# Side-chain swaps in a minibinder against a bacterial cupin

The binder covers a patch of strands and loops on a bacterial cupin type-2 domain-containing protein. The patch combines an exposed stretch of backbone, a mostly nonpolar loop and a polar region containing an arginine and histidines.

Target sequence: MAQYKLAHIDMKGNRGELHDLLNLTGAEVSCNTLPAGASVPFVHHHTQNEEVYLILEGKGMLYIDGEEVPLKEGDCFRIDPQGERCLRAADDSAMRFICIQAKAGSLEGFTMSDAVVTESGSKPSWL

Starting binder, 74 residues: GKKHLVLLIRYYNVKDPKKKEKVLAYAFSSKKKRKDFKDAVKKNPEKYFGKNTVVKFEDAEYDPKEIPKDVEFH

The predicted pose of the binder on its target:
């Protein structure tokens, strides 16, 4: 059984979901574009998942628990499961973003505490 | 409550053996913005939804509780 799966998506399309494409088990990742003048048509929350948003291009607005927060390229934010959220793009600009969902509280071991340097066996041709 | 200018977008990849239909919904700030987006997608659907994709539109004025439950969430 392979230890990886590779695929290709159009990062500029309106929606691409990686969960099914890559057979993910730990997160959902989506690439999204809200067209200029468009909003998610409802306010909602999640029951278990936190979300991380990365705004890649354009501008818009985050509604969150009664507040409105302007968004622009480079903004990154987390929404906890119960946050009542709604995103929109600006009237004169689409907004492109990545959304990552993972079960809140599930991150155990990352970077240095979960990695093991391999000291024997074959190496890539550039090492 | 208030009704919104909604576009429902149903799409599927013709090469997907299951032909699983996905549903997006957007509330537009104006009828012009909704029409402009539909026209842009019709002119070049591959730019927005990729190759080999069938896209269908439904214009609507819904309040949020009327949005189909199979709409994709973020």
């Amino acid at each position: 059984m392979a230890q990886y799966k590779l695929a290709h998506i159009d990062m500029k399309g309106n929606r691409g979901e990686l969960h099914d494409l890559l057979n993910l088990t730990g997160a959902e990742v989506s690439c999204n574009t809200l067209p200029a003048g468009a909003s998610v048509p409802f306010v909602h929350h999640h029951t278990q998942n936190e979300e991380v948003y990365l705004i890649l291009e354009g501008k818009g607005m985050l509604y969150i628990d009664g507040e409105e927060v302007p968004l622009k390229e480079g903004d990154c934010f987390r929404i906890d499961p119960q946050g009542e959220r709604c995103l929109r793009a600006a009237d004169d600009s689409a907004m492109r973003f990545i959304c990552i969902q993972a079960k809140a509280g599930s991150l155990e071991g990352f970077t240095m505490s979960d990695a093991v340097v391999t000291e024997s066996g074959s190496k890539p041709s550039w090492l | 409550g208030k009704k919104h200018l909604v576009l429902l977008i149903r799409y599927y990849n013709v090469k997907d053996p299951k032909k699983k239909e996905k549903v997006l919904a957007y509330a537009f700030s104006s009828k012009k913005k909704r029409k402009d987006f539909k026209d842009a997608v019709k002119k070049n659907p591959e730019k927005y939804f990729g190759k080999n994709t069938v896209v269908k539109f439904e214009d609507a004025e819904y309040d949020p509780k009327e949005i189909p439950k199979d709409v994709e969430f973020h």

All structures and binding outcomes here are computational estimates, and none has been measured.

The binder's second strand pairs with the target backbone at S39, while its C-terminal tail runs past target R15, F42 and H44. Each step applies a set of swaps to the reference, the best binder so far, and is compared with it.

## The tail and its surroundings

Step 1 is F37Y+E72Q. Binder F37 rests against target N14 and P35, while binder E72 forms a salt bridge with target R15 but lies near the like-charged E17. The pair is predicted to be neutral and is not kept. Y37 hydrogen-bonds to N14, and Q72 still leans on R15. Losing the salt bridge may be offset by relief of the repulsion.

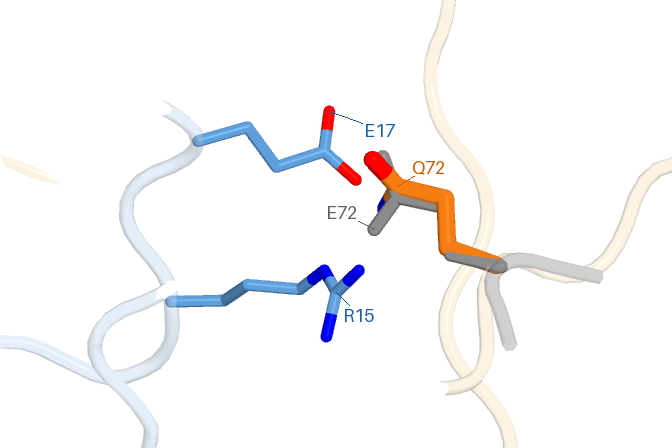
Binder swap E72Q beside target R15 and E17, with the old side chain gray, the new one orange and target residues blue. Throughout, dashed lines are the polar contacts of just the one model drawn; some don't hold up in repeat predictions, and the text doesn't count them.

Step 2, A25I+K47F+E72S, alters binder residues that contact target P41, graze the D10–G13 loop and pair with R15, respectively. It is expected to reduce affinity, so the reference stands. I25 still meets P41 and F47 reaches target K12, but S72 leaves R15, and binder F73 loses its backbone hydrogen bond to that arginine. Weaker contact with R15 is a plausible cause.

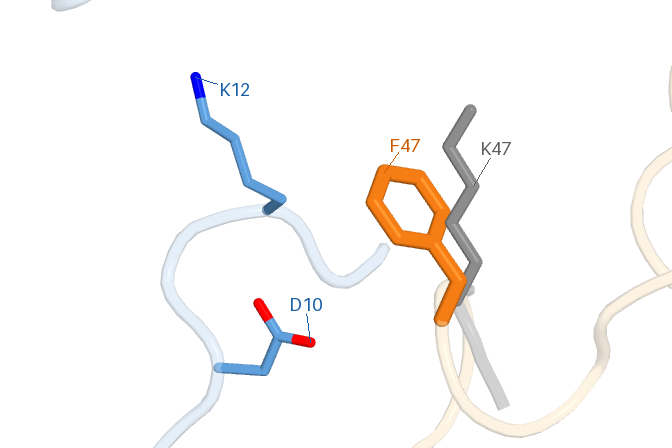
Binder swap K47F with target D10 and K12.

Step 3 is F28Y+F73V+H74N. Binder F28 lies on target P35 and A38, F73 on target F42 and H44, and H74 against target N32 and F97. The combination is predicted to be beneficial and becomes the reference. N74 hydrogen-bonds to target R15 and S30, contacts C99 and bonds through its backbone to H44 and H46. V73 keeps the F42 and H44 contacts. Y28 shifts from P35 toward G37, and nearby binder Y26 and S29 lose bonds to the target backbone. The smaller tail may seat better, outweighing those losses.

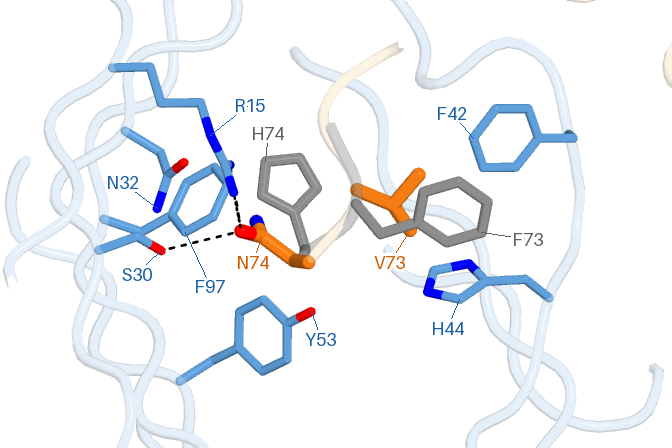
Binder swaps H74N and F73V among target R15, S30, N32, F42, H44, Y53 and F97.

Step 4 introduces P64A+I67L beside target P41 and F42, which binder P64 only brushes and I67 presses against. The model finds binding about as likely as before, and the reference is retained. Contacts are essentially unchanged, suggesting that either aliphatic isomer serves at position 67.

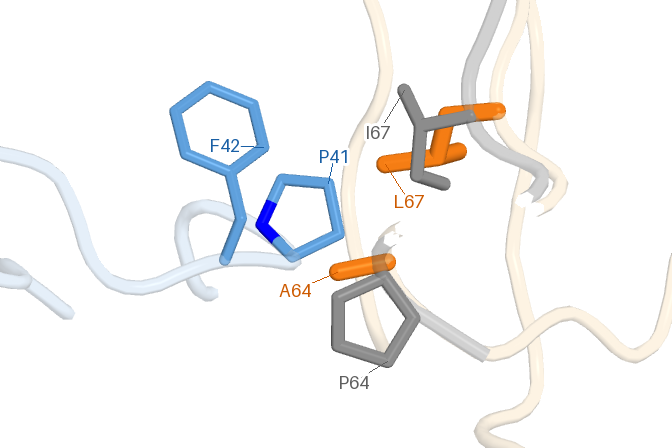
Binder swaps I67L and P64A beside target P41 and F42.

## The paired strand and its flanks

Step 5 is Y28F+E72Q. Binder Y28 sits on target G37 and A38, and E72 lies between target R15 and E17. The swaps are predicted to stabilize the complex, and both are carried forward. F28 returns to P35, binder Y26 and S29 regain their bonds to the backbone of target T33 and G37, and S29 also bonds to target D91. Q72 hydrogen-bonds to R15 without repelling E17. Since E72Q was part of a neutral pair in step 1, the restored phenylalanine may matter more, though neither swap is isolated.

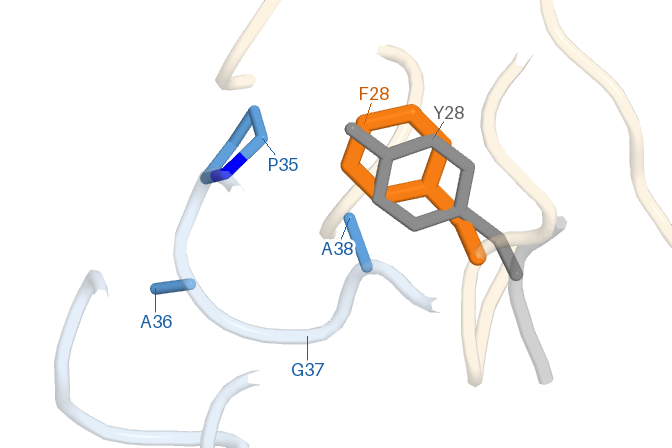
Binder swap Y28F against target P35, A36, G37 and A38.

Step 6 is Y26R+Q72N. Binder Y26 hydrogen-bonds to target N14 and T33 and nestles against L34, P35 and A38, while Q72 bonds to target R15. The variant is much less likely to bind, by the model, and is discarded. R26 keeps only the L34 contact and brings positive charge near R15. N72 turns to target E17, and binder Y48 and F49 release target N14. New salt bridges from binder K22 apparently cannot replace the tyrosine's combination of ring and hydroxyl.

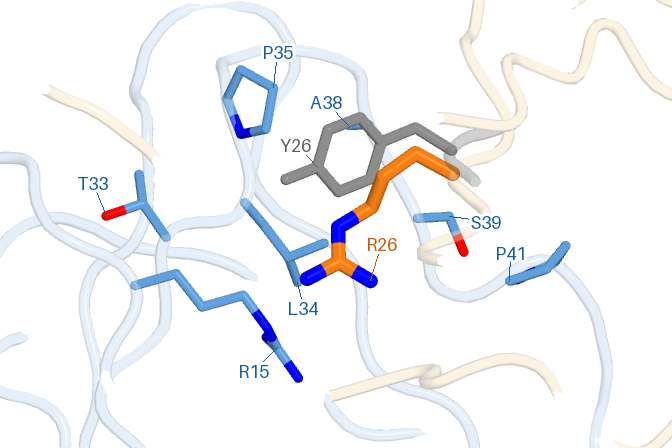
Binder swap Y26R with target R15, T33, L34, P35, A38, S39 and P41.

Step 7, A27F+Y48R, changes binder residues that form backbone hydrogen bonds, A27 with target S39 and Y48 with target N14. A27 also touches target P41. The predicted effect is deleterious, and the swaps are dropped. Both backbone bonds survive, but binder A25 leaves P41 and Y26 loses its bonds to target N14 and T33. The bulky F27 may displace the strand.

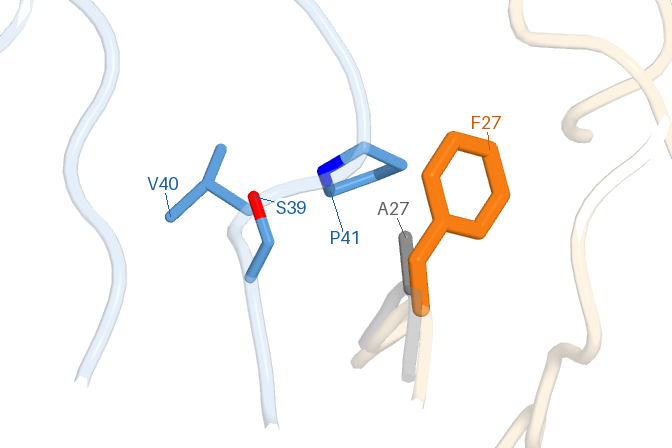
Binder swap A27F beside target S39, V40 and P41.

In step 8, L24K+A25M replaces the binder leucine lying along target R15 and the alanine facing target P41. A large reduction in affinity is expected, so the reference holds. M25 still touches P41, but K24 sets like charge beside R15, and binder Q72 switches its hydrogen bond from R15 to target E17. Repulsion probably contributes, as may the added bulk at position 25.

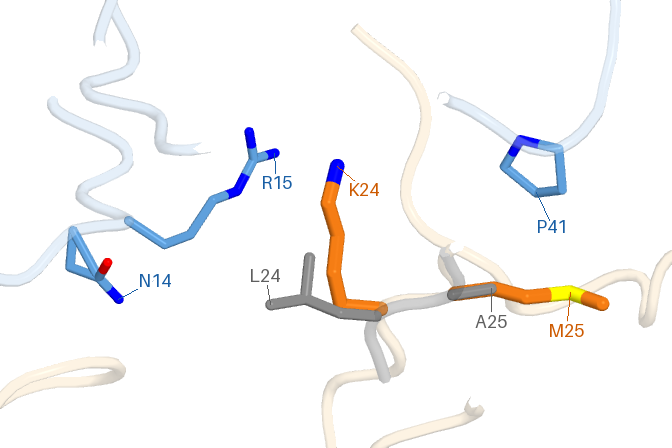
Binder swaps L24K and A25M with target N14, R15 and P41.

Step 9 is F28V+V71R. Binder F28 covers target P35 and A38, whereas V71 makes only glancing contact with target F42. The pair is predicted to destabilize the complex severely and is rejected. The model cannot place this binder reliably, so contacts offer no explanation. Loss of the ring and a new charge near F42 are both possible causes.

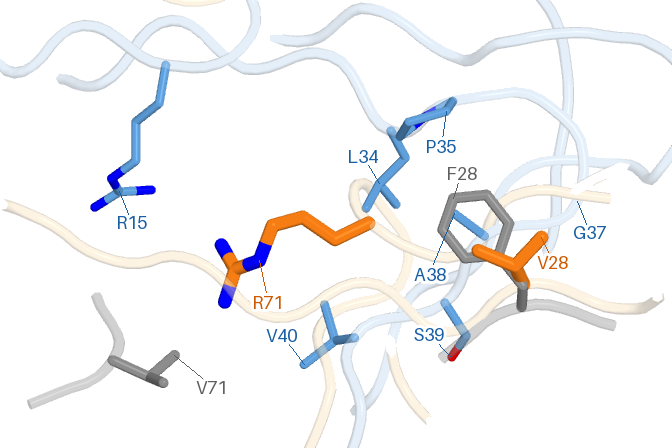
Binder swaps F28V and V71R, laid onto the reference pose, with target R15, L34, P35 and G37–V40.

## The edges near target D91 and F42

Step 10 is K33L+P64E. Binder K33 lies against target D91 and hydrogen-bonds to its backbone, and P64 touches target F42. These swaps are expected to enhance affinity, and the variant becomes the reference. L33 stays against D91 without the hydrogen bond, and E64 stays against F42. The contacts do not account for the gain.

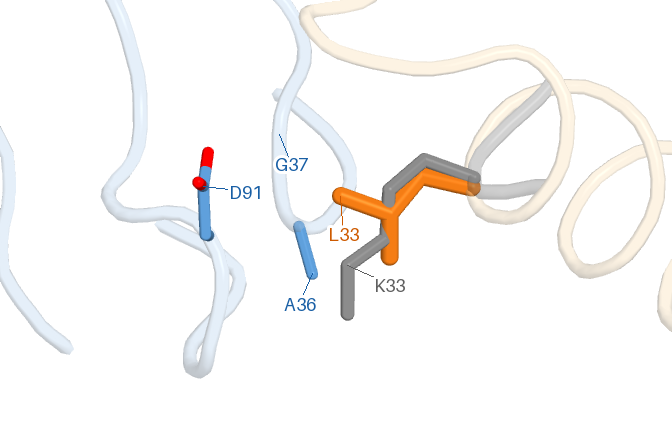
Binder swap K33L near target A36, G37 and D91.

Step 11, F28Y+L33A+I67L, changes the binder side chains resting on target P35 and A38, on D91, and on P41 and F42, respectively. Binding becomes less likely, by the model, and nothing is carried forward. Y28 again slips off P35, A33 no longer reaches D91, and binder E64 and V71 leave F42. Because I67L appeared tolerated in step 4, the other swaps are the likelier causes.

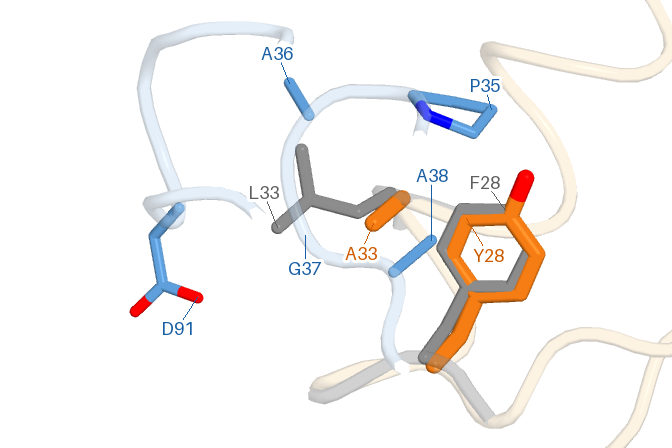
Binder swaps F28Y and L33A with target P35–A38 and D91.

## Around target N14, R15 and P35

Step 12 is L24R+Q72S. Both original binder residues lie against target R15, and Q72 also hydrogen-bonds to it. The pair is predicted to be deleterious and is set aside. R24 keeps contact with R15 but adds like charge, S72 hardly reaches it, and binder N74 loses its bond to target S30. As in step 8, a cation at position 24 seems poorly suited.

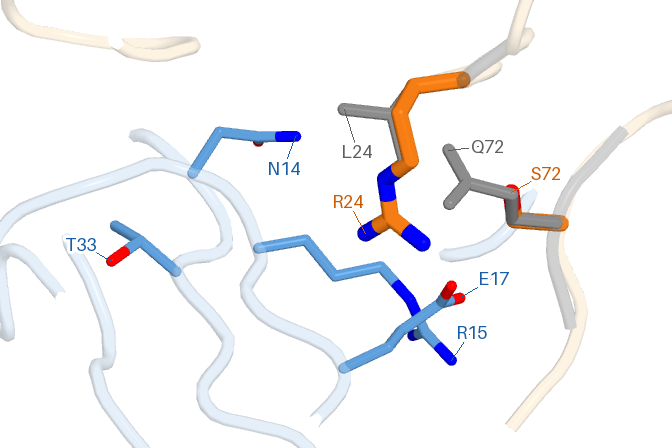
Binder swaps L24R and Q72S with target N14, R15, E17 and T33.

Step 13 is F28L+E46R+Y48E. Binder F28 spans target P35 and A38, E46 skims target D10, and Y48 bonds through its backbone to target N14. Predicted affinity falls sharply, and the reference is unchanged. L28 touches only A38, R46 finds no lasting partner, and E48 keeps the backbone bond. Uncovering P35 may be responsible, although the charge changes could contribute.

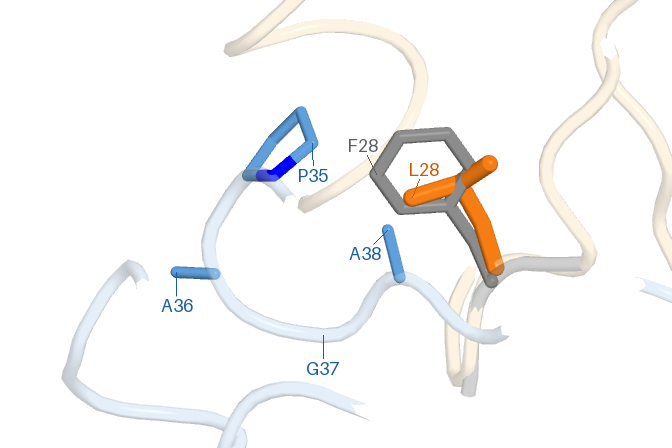
Binder swap F28L against target P35, A36, G37 and A38.

Step 14, Y26R+Y48Q+Q72M, replaces the binder tyrosine bridging target N14 and T33–P35, the tyrosine paired with the N14 backbone, and the glutamine bonded to target R15. The set is predicted to be strongly destabilizing and is discarded. Q48 adds bonds around N14 and R15, but M72 scarcely meets R15, and R26 again trades most of the tyrosine's contacts for repulsion. The parallel with step 6 points to Y26R, though position 72 changes in both.

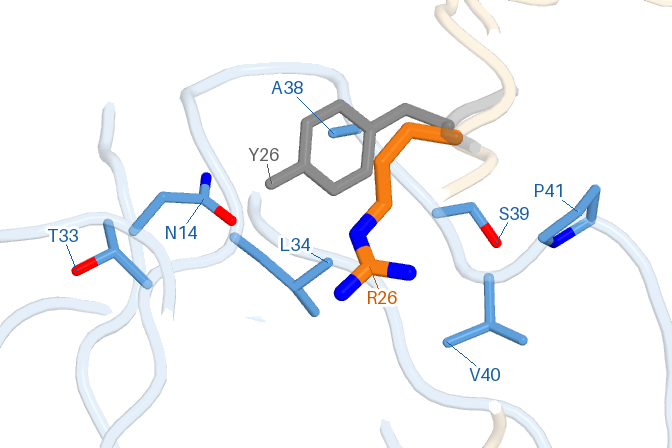
Binder swap Y26R with target N14, T33, L34 and A38–P41.

Step 15 is F28M+Q72N+N74D. Binder F28 lies on target P35 and A38, Q72 and N74 both bond to target R15, and N74 also bonds to target S30. The model rates this variant far less likely to bind, and it is not kept. M28 leaves P35, binder S29 loses its bonds to target G37 and D91, and N72 touches R15 without bonding. D74 gains a salt bridge to R15 but approaches target E51, so repulsion may cancel that benefit while the strand loosens.

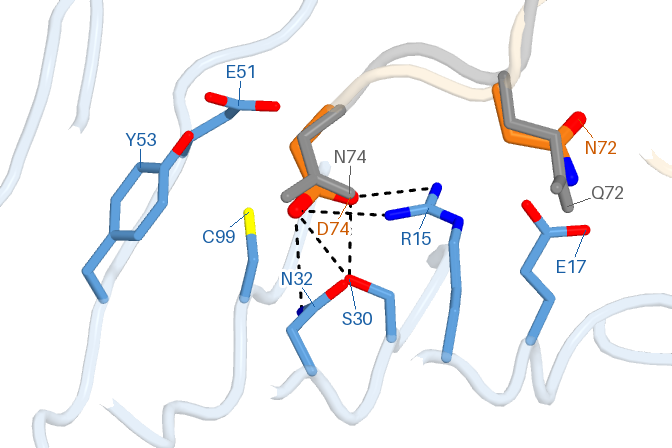
Binder swaps N74D and Q72N among target R15, E17, S30, N32, E51, Y53 and C99.

Step 16, Y48H+I67V, alters the binder residues that bond to the backbone of target N14 and rest on target P41 and F42. No appreciable change in affinity is expected, and the reference stays. H48 keeps the backbone bond and adds a side-chain bond to N14, while V67 preserves its contacts. Both positions seem to tolerate conservative changes.

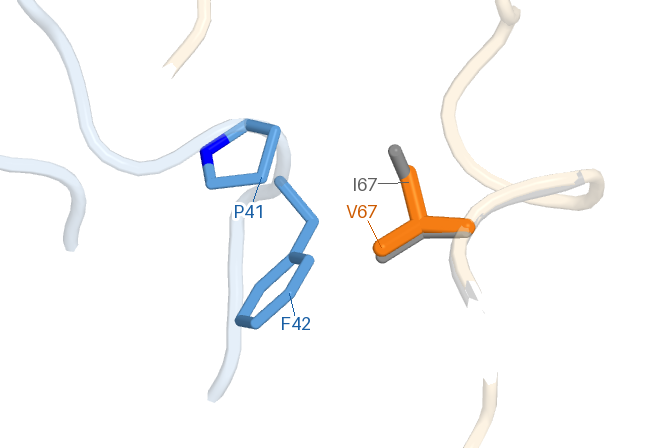
Binder swap I67V beside target P41 and F42.

## The resulting interface

The best design is the reference from step 10, which differs from the start by K33L+P64E+E72Q+F73V+H74N. Its interface is modelled with confidence, and it is predicted to be much more likely to bind than the starting design.

Final binder: GKKHLVLLIRYYNVKDPKKKEKVLAYAFSSKKLRKDFKDAVKKNPEKYFGKNTVVKFEDAEYDEKEIPKDVQVN

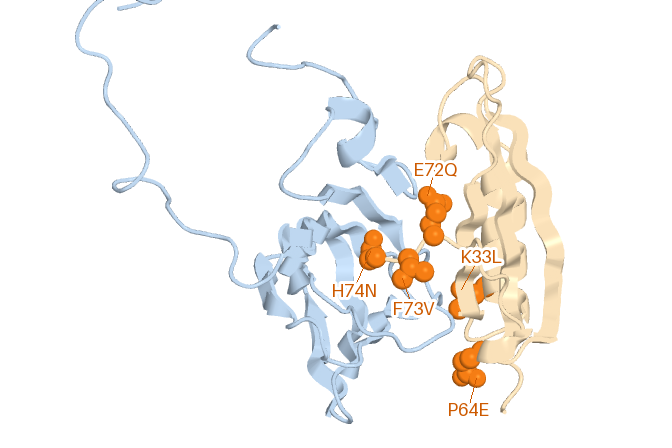
The final complex, with the target pale blue, the binder pale orange and side chains that differ from the start as orange spheres.

Because every step combines swaps, preferences at single positions are inferences. The predictions favor a binder strand held close to target T33–P41. It carries Y26, whose ring and hydroxyl provide both packing and hydrogen bonds, and F28, which covers target P35 where tyrosine, leucine and methionine do not. Small alanines at binder positions 25 and 27 appear to suit target P41, and larger residues there occur only in variants with lower predicted affinity.

Around target R15, the predictions favor uncharged binder side chains: leucine at 24, glutamine long enough to hydrogen-bond from 72, and asparagine at 74, next to a compact valine at 73. Target P41 and F42 accept isoleucine, leucine or valine at binder position 67, and target N14 pairs with the backbone of binder position 48. Binder L33 and E64 are favored together, for reasons that remain unclear. The predictions argue against positive charge at binder positions 24 and 26, against replacing the rings of Y26 and F28, and, more tentatively, against acidic side chains near target E17 and E51, even when they form a salt bridge with R15.